Reshaping a nanobody against the helical face of an Agromyces KstR2-type protein

A glycine sat in the middle of this binding site, leaving room on the surface of its helix beside two phenylalanines from a neighbouring helix. The target was an HTH-type transcriptional repressor KstR2 C-terminal domain-containing protein from Agromyces. Every structure here was modelled, and every binding outcome was predicted from those models rather than measured.

Target sequence: MLAAILADASRGLLDGGRRTIAAAGEPAGALRDLIRFHVDFALANADVIRVQDRDLGSLDEADAHEVRRLQREYVELWVGVLARLRPDRAESELRIRAHAAFGLINSTPHSARIHGRRPADRVVRGILEDMAWSSLTS

Starting nanobody: EVQLQASGGGLVQPGGSLRLSCAASGITSNIYIMSWYRQAPGKQREVVATITSGGSTSYQDSVEGRFTISRDMAKNTVYLQMNSLKPEDTAVYFCNAWDLLRGGKDYWGQGTQVTVSS

Structure prediction before any mutation:
């Protein structure tokens, strides 16, 4: 069932994000590690991202609510790290920046995977990491 | 599912070295994090070292500089090289694999005993 797939992935992202932040020492390192974590997820799981984009709205109310709750908590992990890096910025701005970074990262693996080929994953990863870092810290 | 087979424990004198291995089998494509934990008698299980699929590592403060975690992606195997062993390193060591798509599910191997004593 699609609900279980989306909920499990959302729980995994949330738990993974928490583990990533806990292992990092400083906010800049935590952000770099979060970006790497999310890029790794997106490159390996383009199909899950596609299901989320197309089908979340078709879940029943209880399931959709749980998935959205988990997604909100994951976004708040990023906002928390960003607020430590940029205490001068409003959290509403930081949240928009986090969503934009997710859009940047999540959309690219679908395009890169069209023929099942993985172009130098190291190259794609490096580009996404640099762009996400720049957009989040500018 | 993921199955983990850990090995390499033993009895060693203080200052000695051991290398632990943990081979993962089954459906391993979504194993993002692998770790070594240890549990001494009467204590809680604690994380010792962690490595991600991207190669990032972290270590418990008490082992940093002495232990090295590494991963052979082709063999789905994680290693813990333990140098300059101390009596306080005595514990059962457990391999762990973390599966993102299963809601952050942990898989545990059977422990391997490491004993450091003269």
């Amino acid at each position: 069932m699609l609900a279980a797939i989306l909920a499990d992935a959302s729980r995994g992202l949330l738990d993974g994000g928490r583990r990533t932040i806990a292992a990092a020492g400083e906010p800049a390192g935590a952000l770099r590690d979060l970006i790497r974590f999310h890029v790794d997820f997106a490159l390996a799981n383009a199909d899950v991202i596609r299901v989320q984009d197309r089908d979340l709205g078709s879940l029943d109310e209880a399931d959709a609510h749980e998935v959205r709750r988990l997604q909100r908590e994951y976004v708040e992990l990023w906002v928390g790290v960003l607020a430590r890096l940029r205490p001068d910025r409003a959290e509403s701005e930081l949240r928009i920046r986090a969503h934009a970074a997710f859009g940047l990262i999540n959309s690219t693996p679908h395009s890169a995977r069209i023929h099942g080929r993985r172009p130098a994953d190291r190259v794609v990863r490096g580009i996404l990491e640099d762009m996400a870092w720049s957009s989040l810290t500018s | 599912e993921v199955q983990l087979q850990a090995s390499g424990g033993g009895l060693v004198q203080p200052g000695g070295s051991l290398r632990l291995s943990c081979a993962a089998s089954g459906i391993t494509s979504n194993i993002y994090i692998m770790s070594w934990y240890r549990q001494a008698p009467g204590k809680q299980r604690e994380v010792v070292a962690t490595i991600t699929s991207g190669g990032s590592t972290s270590y418990q403060d008490s082992v940093e500089g002495r232990f090295t975690i590494s991963r052979d992606m082709a063999k789905n195997t994680v290693y813990l090289q333990m140098n300059s062993l101390k009596p306080e390193d005595t514990a059962v060591y457990f391999c762990n694999a973390w599966d993102l798509l299963r809601g952050g599910k942990d898989y545990w191997g059977q422990g391997t005993q490491v004993t450091v004593s003269s």

Numbering runs sequentially along each chain, without an antibody scheme. At the start, CDR3 supplied most of the interface. Its Trp98 lay across target Gly12, Asp15, Gly16, Arg19 and Phe37, hydrogen-bonding to Asp15. Binder Leu100 nestled against the phenylalanines, Leu101 met target Ala9, Asn45 and Val48, and Asp106 paired with target Arg19. All edits were in the nanobody, and each mutant was compared with its parent, the best design so far.

The first mutant combined Tyr32→Arg in CDR1, Ser58→Phe in CDR2 and Leu100→Tyr. Tyr32 had rested on target Asp40, Ser58 had grazed Ala23, and Leu100 had contacted Gly12, Phe37 and Phe41. It was predicted to bind far worse, with no reliable placement on the target. A bulky, polar-tipped ring may have suited the leucine's hydrophobic niche poorly, but any of the edits could have been responsible.

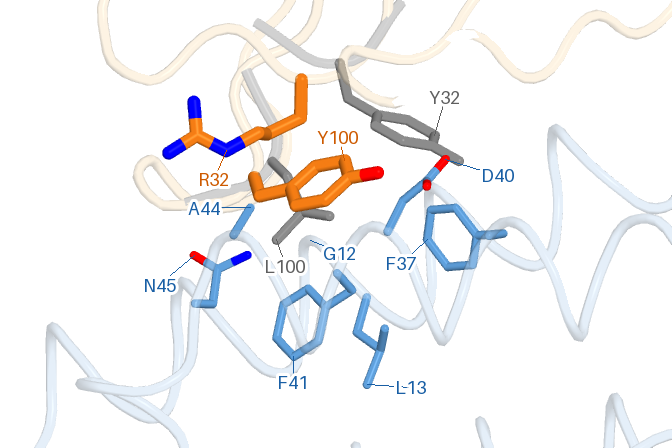
Leu100→Tyr and Tyr32→Arg near target Gly12, Phe37, Asp40 and Phe41, with old side chains gray, new ones orange and target residues blue. Only one of the repeated predictions is pictured each time, with dashes for its possible hydrogen bonds; some don't hold up in repeat predictions, and the text doesn't count them.

Next came Asn30→Phe in CDR1 with Gly103→Ser and Gly104→Lys in CDR3. Asn30 had brushed target Asn45, Gly103 had shared a backbone-to-backbone hydrogen bond with Asp8, and Gly104 had skimmed Gly12 and Asp15. Predicted binding was far worse, and no convincing complex emerged. Adding side chains where the loop ran close to the helix was a plausible cause.

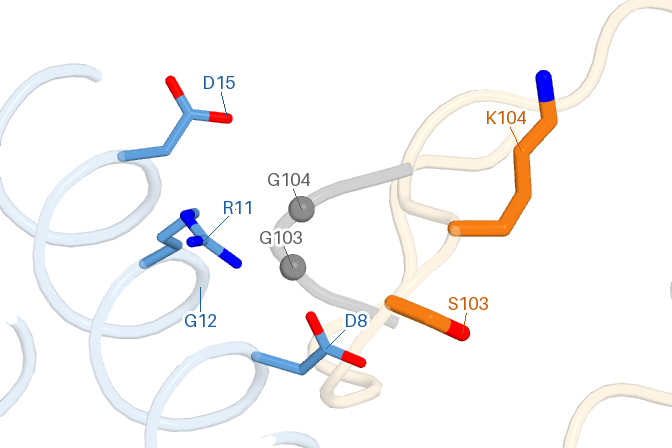
Gly103→Ser and Gly104→Lys laid onto the parent's pose, beside target Asp8, Arg11, Gly12 and Asp15.

Tyr32→Met alone replaced the ring resting on target Asp40. This mutant was predicted to bind better and became the parent. Methionine kept the Asp40 contact and reached target Phe41, while binder Thr52 gained a hydrogen bond to Asp40 and Leu100 picked up target Leu13. The flexible, nonpolar chain probably let neighbouring residues settle closer.

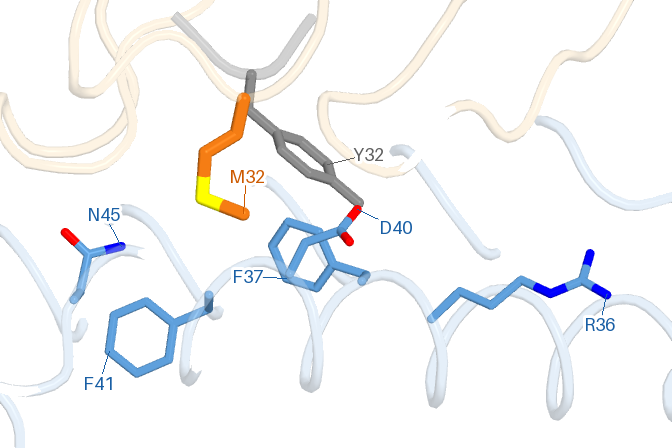
Tyr32→Met beside target Phe37, Asp40 and Phe41.

Ser53→Gly in CDR2 was then joined with Gly103→Gln and Gly104→Val. Ser53 had only edged up to target Asp40, Gly103 had held the backbone bond to Asp8, and Gly104 had lain near Gly12 and Asp15. The combination was predicted to bind far worse and could not be placed with confidence. Losing the glycines may have restricted the loop's shape.

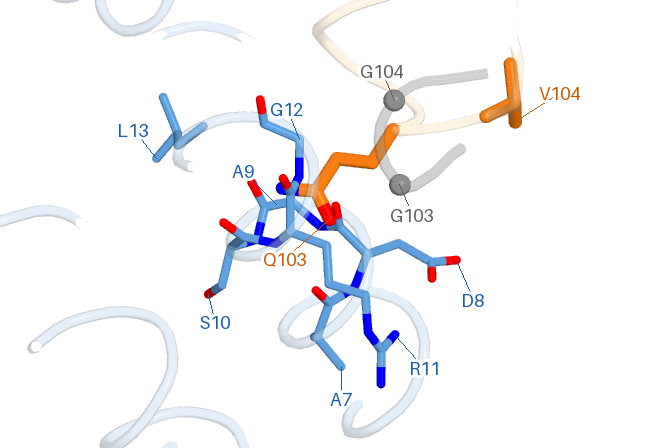
Gly103→Gln and Gly104→Val overlaid on the parent's pose, along target Ala7 through Leu13.

Leu100→Asp changed the residue enclosed by target Gly12, Leu13, Phe37 and Phe41. The prediction was far worse binding, without a dependable bound structure. Burying a carboxylate among nonpolar groups strips away its water and offers no partner in return, which likely explained the loss.

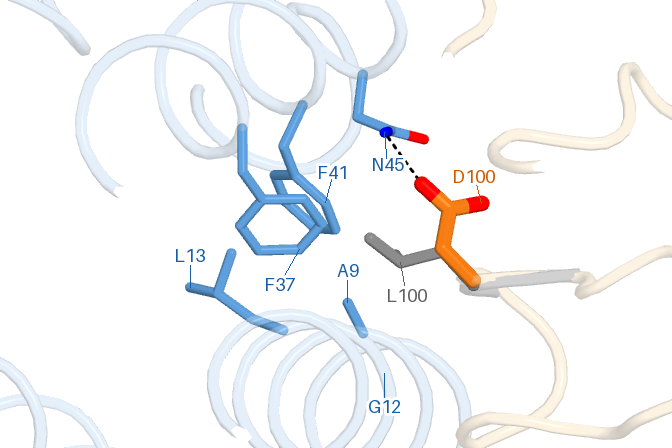
Leu100→Asp among target Gly12, Leu13, Phe37 and Phe41.

Gly104→Ser added a small side chain where the binder had lightly touched target Gly12 and Asp15. It was predicted to bind far worse, and its position on the target became uncertain. Such faint contacts did not explain so large a drop, though the loop may have needed a backbone conformation that favors glycine.

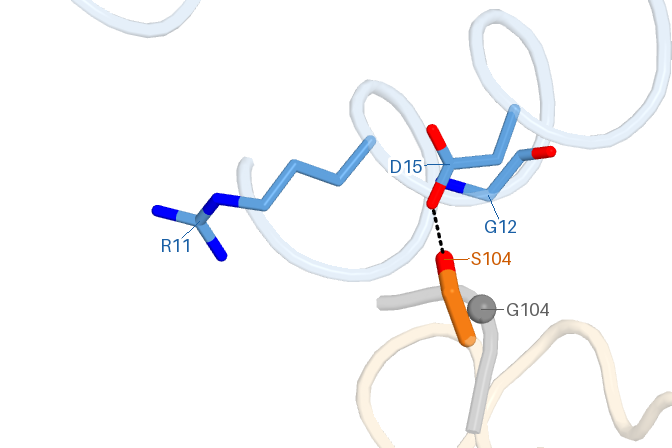
Gly104→Ser near target Arg11, Gly12 and Asp15.

In CDR2, Thr52→Arg replaced the threonine hydrogen-bonded to target Asp40. Binding was predicted to be better, and the edit was carried forward with Met32. Arginine lay against target Asp33 and formed a salt bridge with it, despite the nearby positive charge of target Arg36. Binder Ser58 also hydrogen-bonded to Asp33 and Met32 reached target Ala44, although Leu100 lost Leu13. The longer side chain seemed to help by extending the interface to another acidic residue.

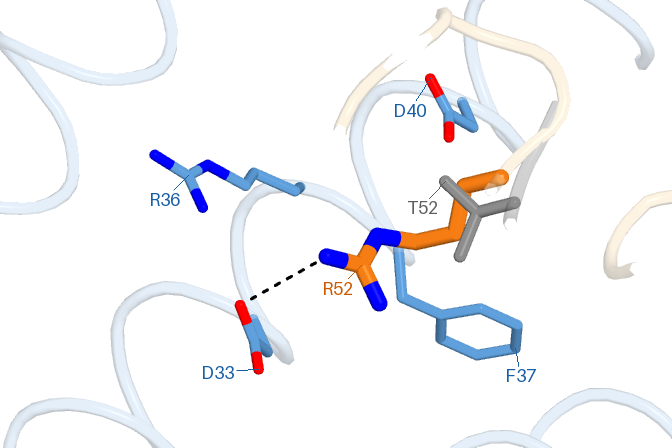
Thr52→Arg with target Asp33, Arg36, Phe37 and Asp40.

Ser56→Asn altered a CDR2 residue in glancing contact with target Arg36. Predicted binding was essentially unchanged, so the parent stayed. Asparagine touched Arg36 just as lightly. Binder Leu101 gained contact with target Asn45, while Met32 lost Ala44, Ile33 lost Phe37 and Arg52 lost its salt bridge. These shifts may have offset one another.

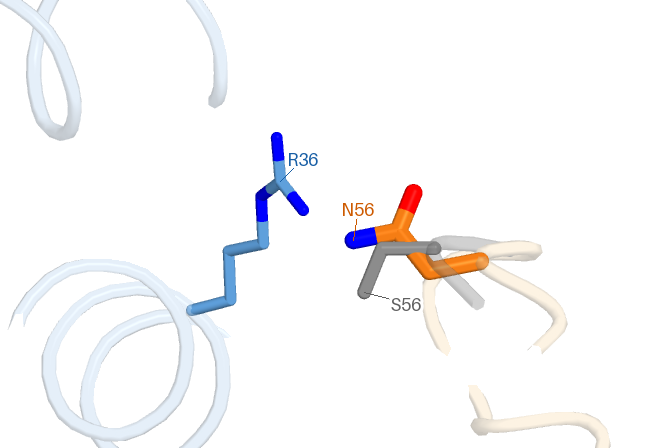
Ser56→Asn next to target Arg36.

Another mutant carried Arg52→Glu, Gly54→Ser and Asp106→Asn. Arg52 had paired with target Asp33, the Gly54 backbone had hydrogen-bonded to Asp40, and Asp106 had paired with Arg19. It was predicted to bind far worse and gave no trustworthy complex. Placing an acid near Asp33 while neutralizing Arg19's partner probably spoiled the charge match, though the edits were not separated.

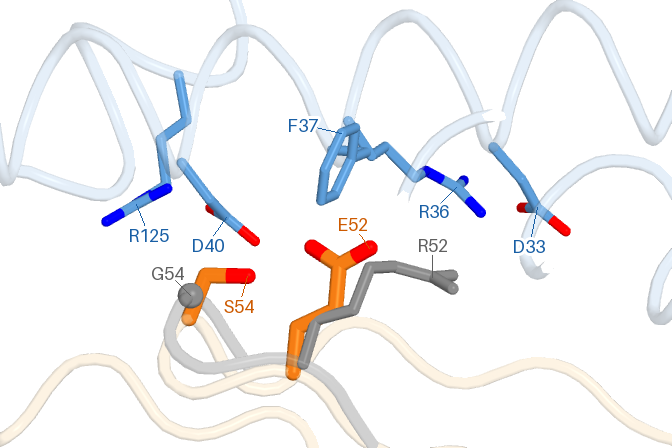
Arg52→Glu and Gly54→Ser laid onto the parent's pose, near target Asp33, Arg36 and Asp40.

Arg52→Leu, Ser56→Trp and Gly104→Tyr together replaced the partner of target Asp33 and two marginal contacts, one with Arg36 and the other with Gly12 and Asp15. Far worse binding was predicted, with no clear binding mode. Since serine alone had been damaging at position 104, tyrosine there might have been sufficient.

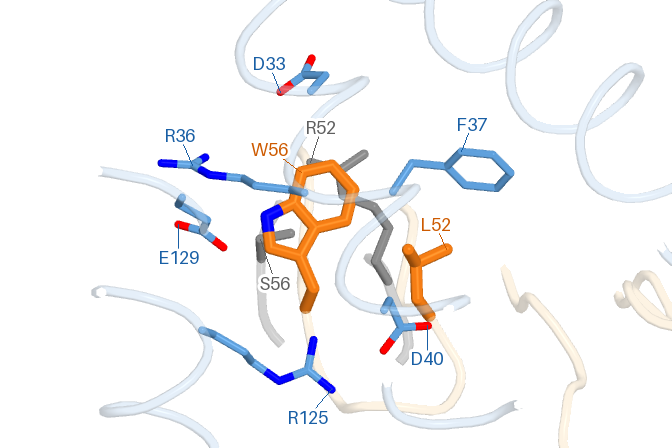
Arg52→Leu and Ser56→Trp near target Asp33, Arg36, Asp40 and Arg125.

Arg52→Phe changed only the residue bridging to target Asp33. This too was predicted to bind far worse, leaving no credible pose to inspect. Because threonine and arginine had both been accommodated, the charged patch of target Asp33, Arg36 and Asp40 apparently preferred a hydrogen-bond donor to a nonpolar ring.

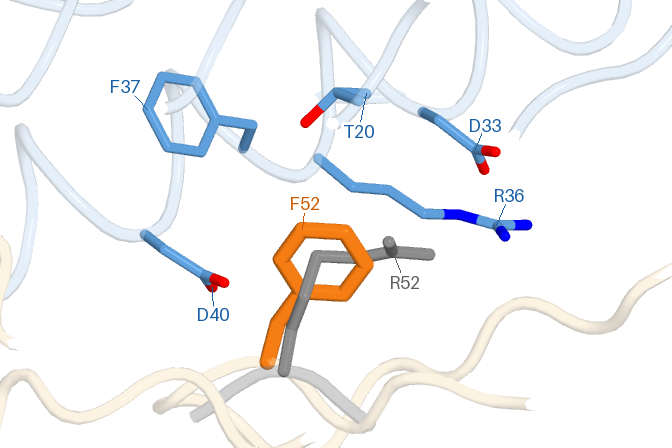
Arg52→Phe beside target Asp33, Arg36, Phe37 and Asp40.

Met32→Leu, Asn96→Tyr and Gly103→Trp followed. In this parent, Met32 contacted target Asp40 and Ala44, Asn96 in CDR3 brushed Arg19, and Gly103 only skimmed Asp8, Arg11 and Gly12. The mutant was predicted to bind far worse and found no reliable placement. An indole so close to the helix was a likely obstacle, although the other edits may have contributed.

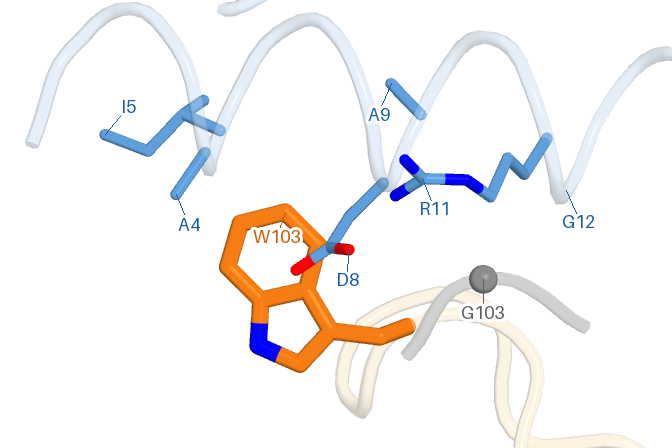
Gly103→Trp overlaid on the parent's pose, by target Asp8, Arg11 and Gly12.

Gly103→Ser was then made alone, at that same light contact with target Asp8, Arg11 and Gly12. Its predicted binding was far worse. A complex still formed in the model, with serine grazing Asp8 and Arg11, but binder Met32 lost target Ala44 and Leu100 lost Phe37. Even a small side chain here appeared to disturb the seating of other residues.

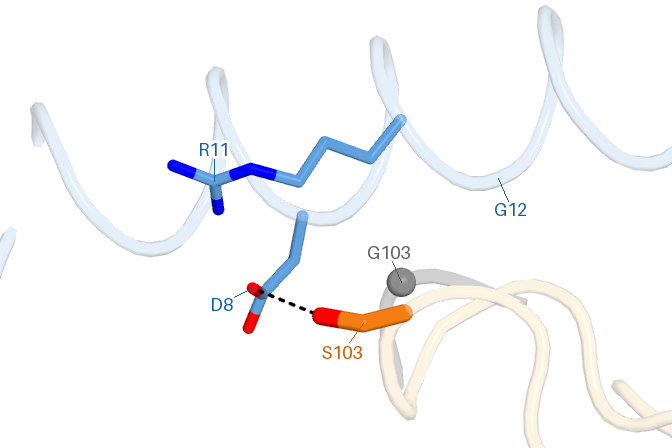
Gly103→Ser facing target Asp8, Arg11 and Gly12.

Met32→Tyr was combined with Leu100→Ile and Asp106→Asn. Met32 had leaned on target Asp40 and Ala44, Leu100 on Gly12, Phe37 and Phe41, and Asp106 had bridged to Arg19. The result was far worse predicted binding and an unresolved pose. Tyrosine had been tolerated at the start, so suspicion fell on isoleucine's branching near the backbone, the missing charge, or both.

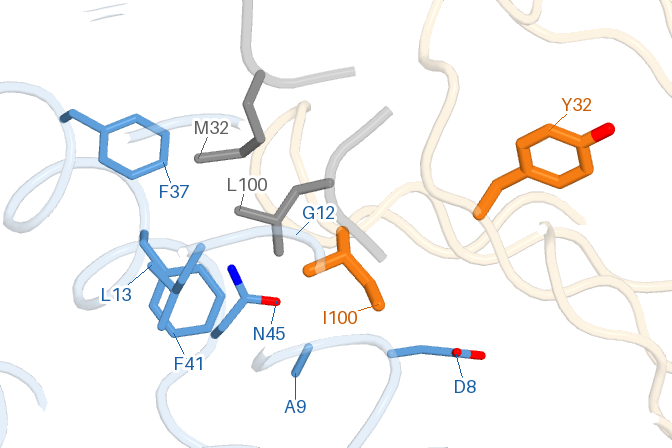
Leu100→Ile and Met32→Tyr with target Gly12, Leu13, Phe37 and Phe41.

Met32→Tyr was also combined with Ile33→Ser and Ser56→Asn. Met32 had contacted target Asp40 and Ala44, its CDR1 neighbour Ile33 had pressed against Phe37, and Ser56 had grazed Arg36. This mutant was predicted to bind better and became the parent. Tyr32 lay against Phe37 and Asp40 and hydrogen-bonded to Asp40, Ser33 made no lasting contact, and Asn56 stayed marginal. Binder Leu101 gained target Asn45, Gly54 lost its bond to Asp40, and Arg52 lost both its salt bridge and its closeness to Arg36. Shrinking residue 33 may have let tyrosine reach Phe37, but no mutant isolated that effect.

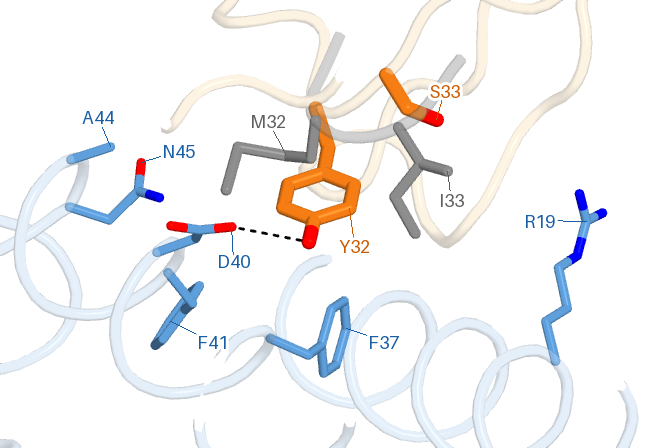
Met32→Tyr and Ile33→Ser near target Phe37, Asp40 and Phe41.

Leu100→Trp enlarged the side chain lodged among target Gly12, Leu13, Phe37 and Phe41. It was predicted to bind worse. Tryptophan lay on Asp40, Phe41 and Ala44 instead, and the nanobody shifted. Binder Val47 reached target Ala23 and Asn96 hydrogen-bonded to Arg19, but Trp98 lost Gly12 and Leu101 lost Ala9 and Asn45. The indole was probably too large for the leucine's niche.

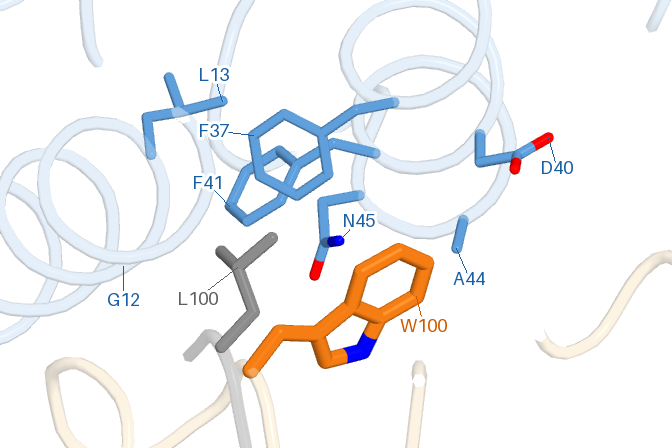
Leu100→Trp with target Gly12, Phe37, Asp40, Phe41 and Ala44.

The best design overall carried Ile33→Ser, Thr52→Arg and Ser56→Asn, with position 32 back at tyrosine. It was predicted to bind far better than the starting nanobody, through a confidently modelled interface.

Final sequence: EVQLQASGGGLVQPGGSLRLSCAASGITSNIYSMSWYRQAPGKQREVVATIRSGGNTSYQDSVEGRFTISRDMAKNTVYLQMNSLKPEDTAVYFCNAWDLLRGGKDYWGQGTQVTVSS

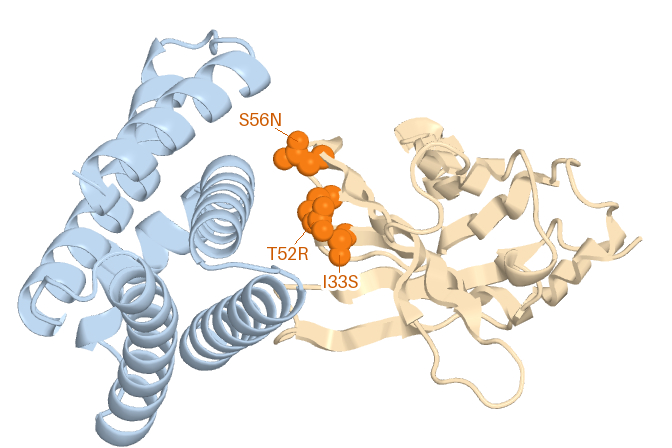
The whole final complex, with the target pale blue, the binder pale orange and side chains that differ from the start as orange spheres.

For this target, the predictions favored a CDR3 fitted closely to the helices: Trp98 over target Gly12 and Gly16 with a hydrogen bond to Asp15, a leucine at 100 against Leu13, Phe37 and Phe41, Leu101 on Ala9 and Asn45, and an acid at 106 opposite Arg19. Support for Trp98 and Leu101 came from contacts alone, and Asp106 was never edited singly. Glycine was favored at both 103, whose backbone bonded to target Asp8, and 104.

Outside CDR3, the models preferred Tyr32 against target Phe37 and Asp40 when accompanied by Ser33 and Asn56, though methionine did better in the starting background. They also preferred arginine at 52, even though its salt bridge did not persist. The changes they argued against were negative charge or extra bulk at 100, added side chains at 103 or 104, and a hydrophobic residue, or possibly an acidic one, at 52.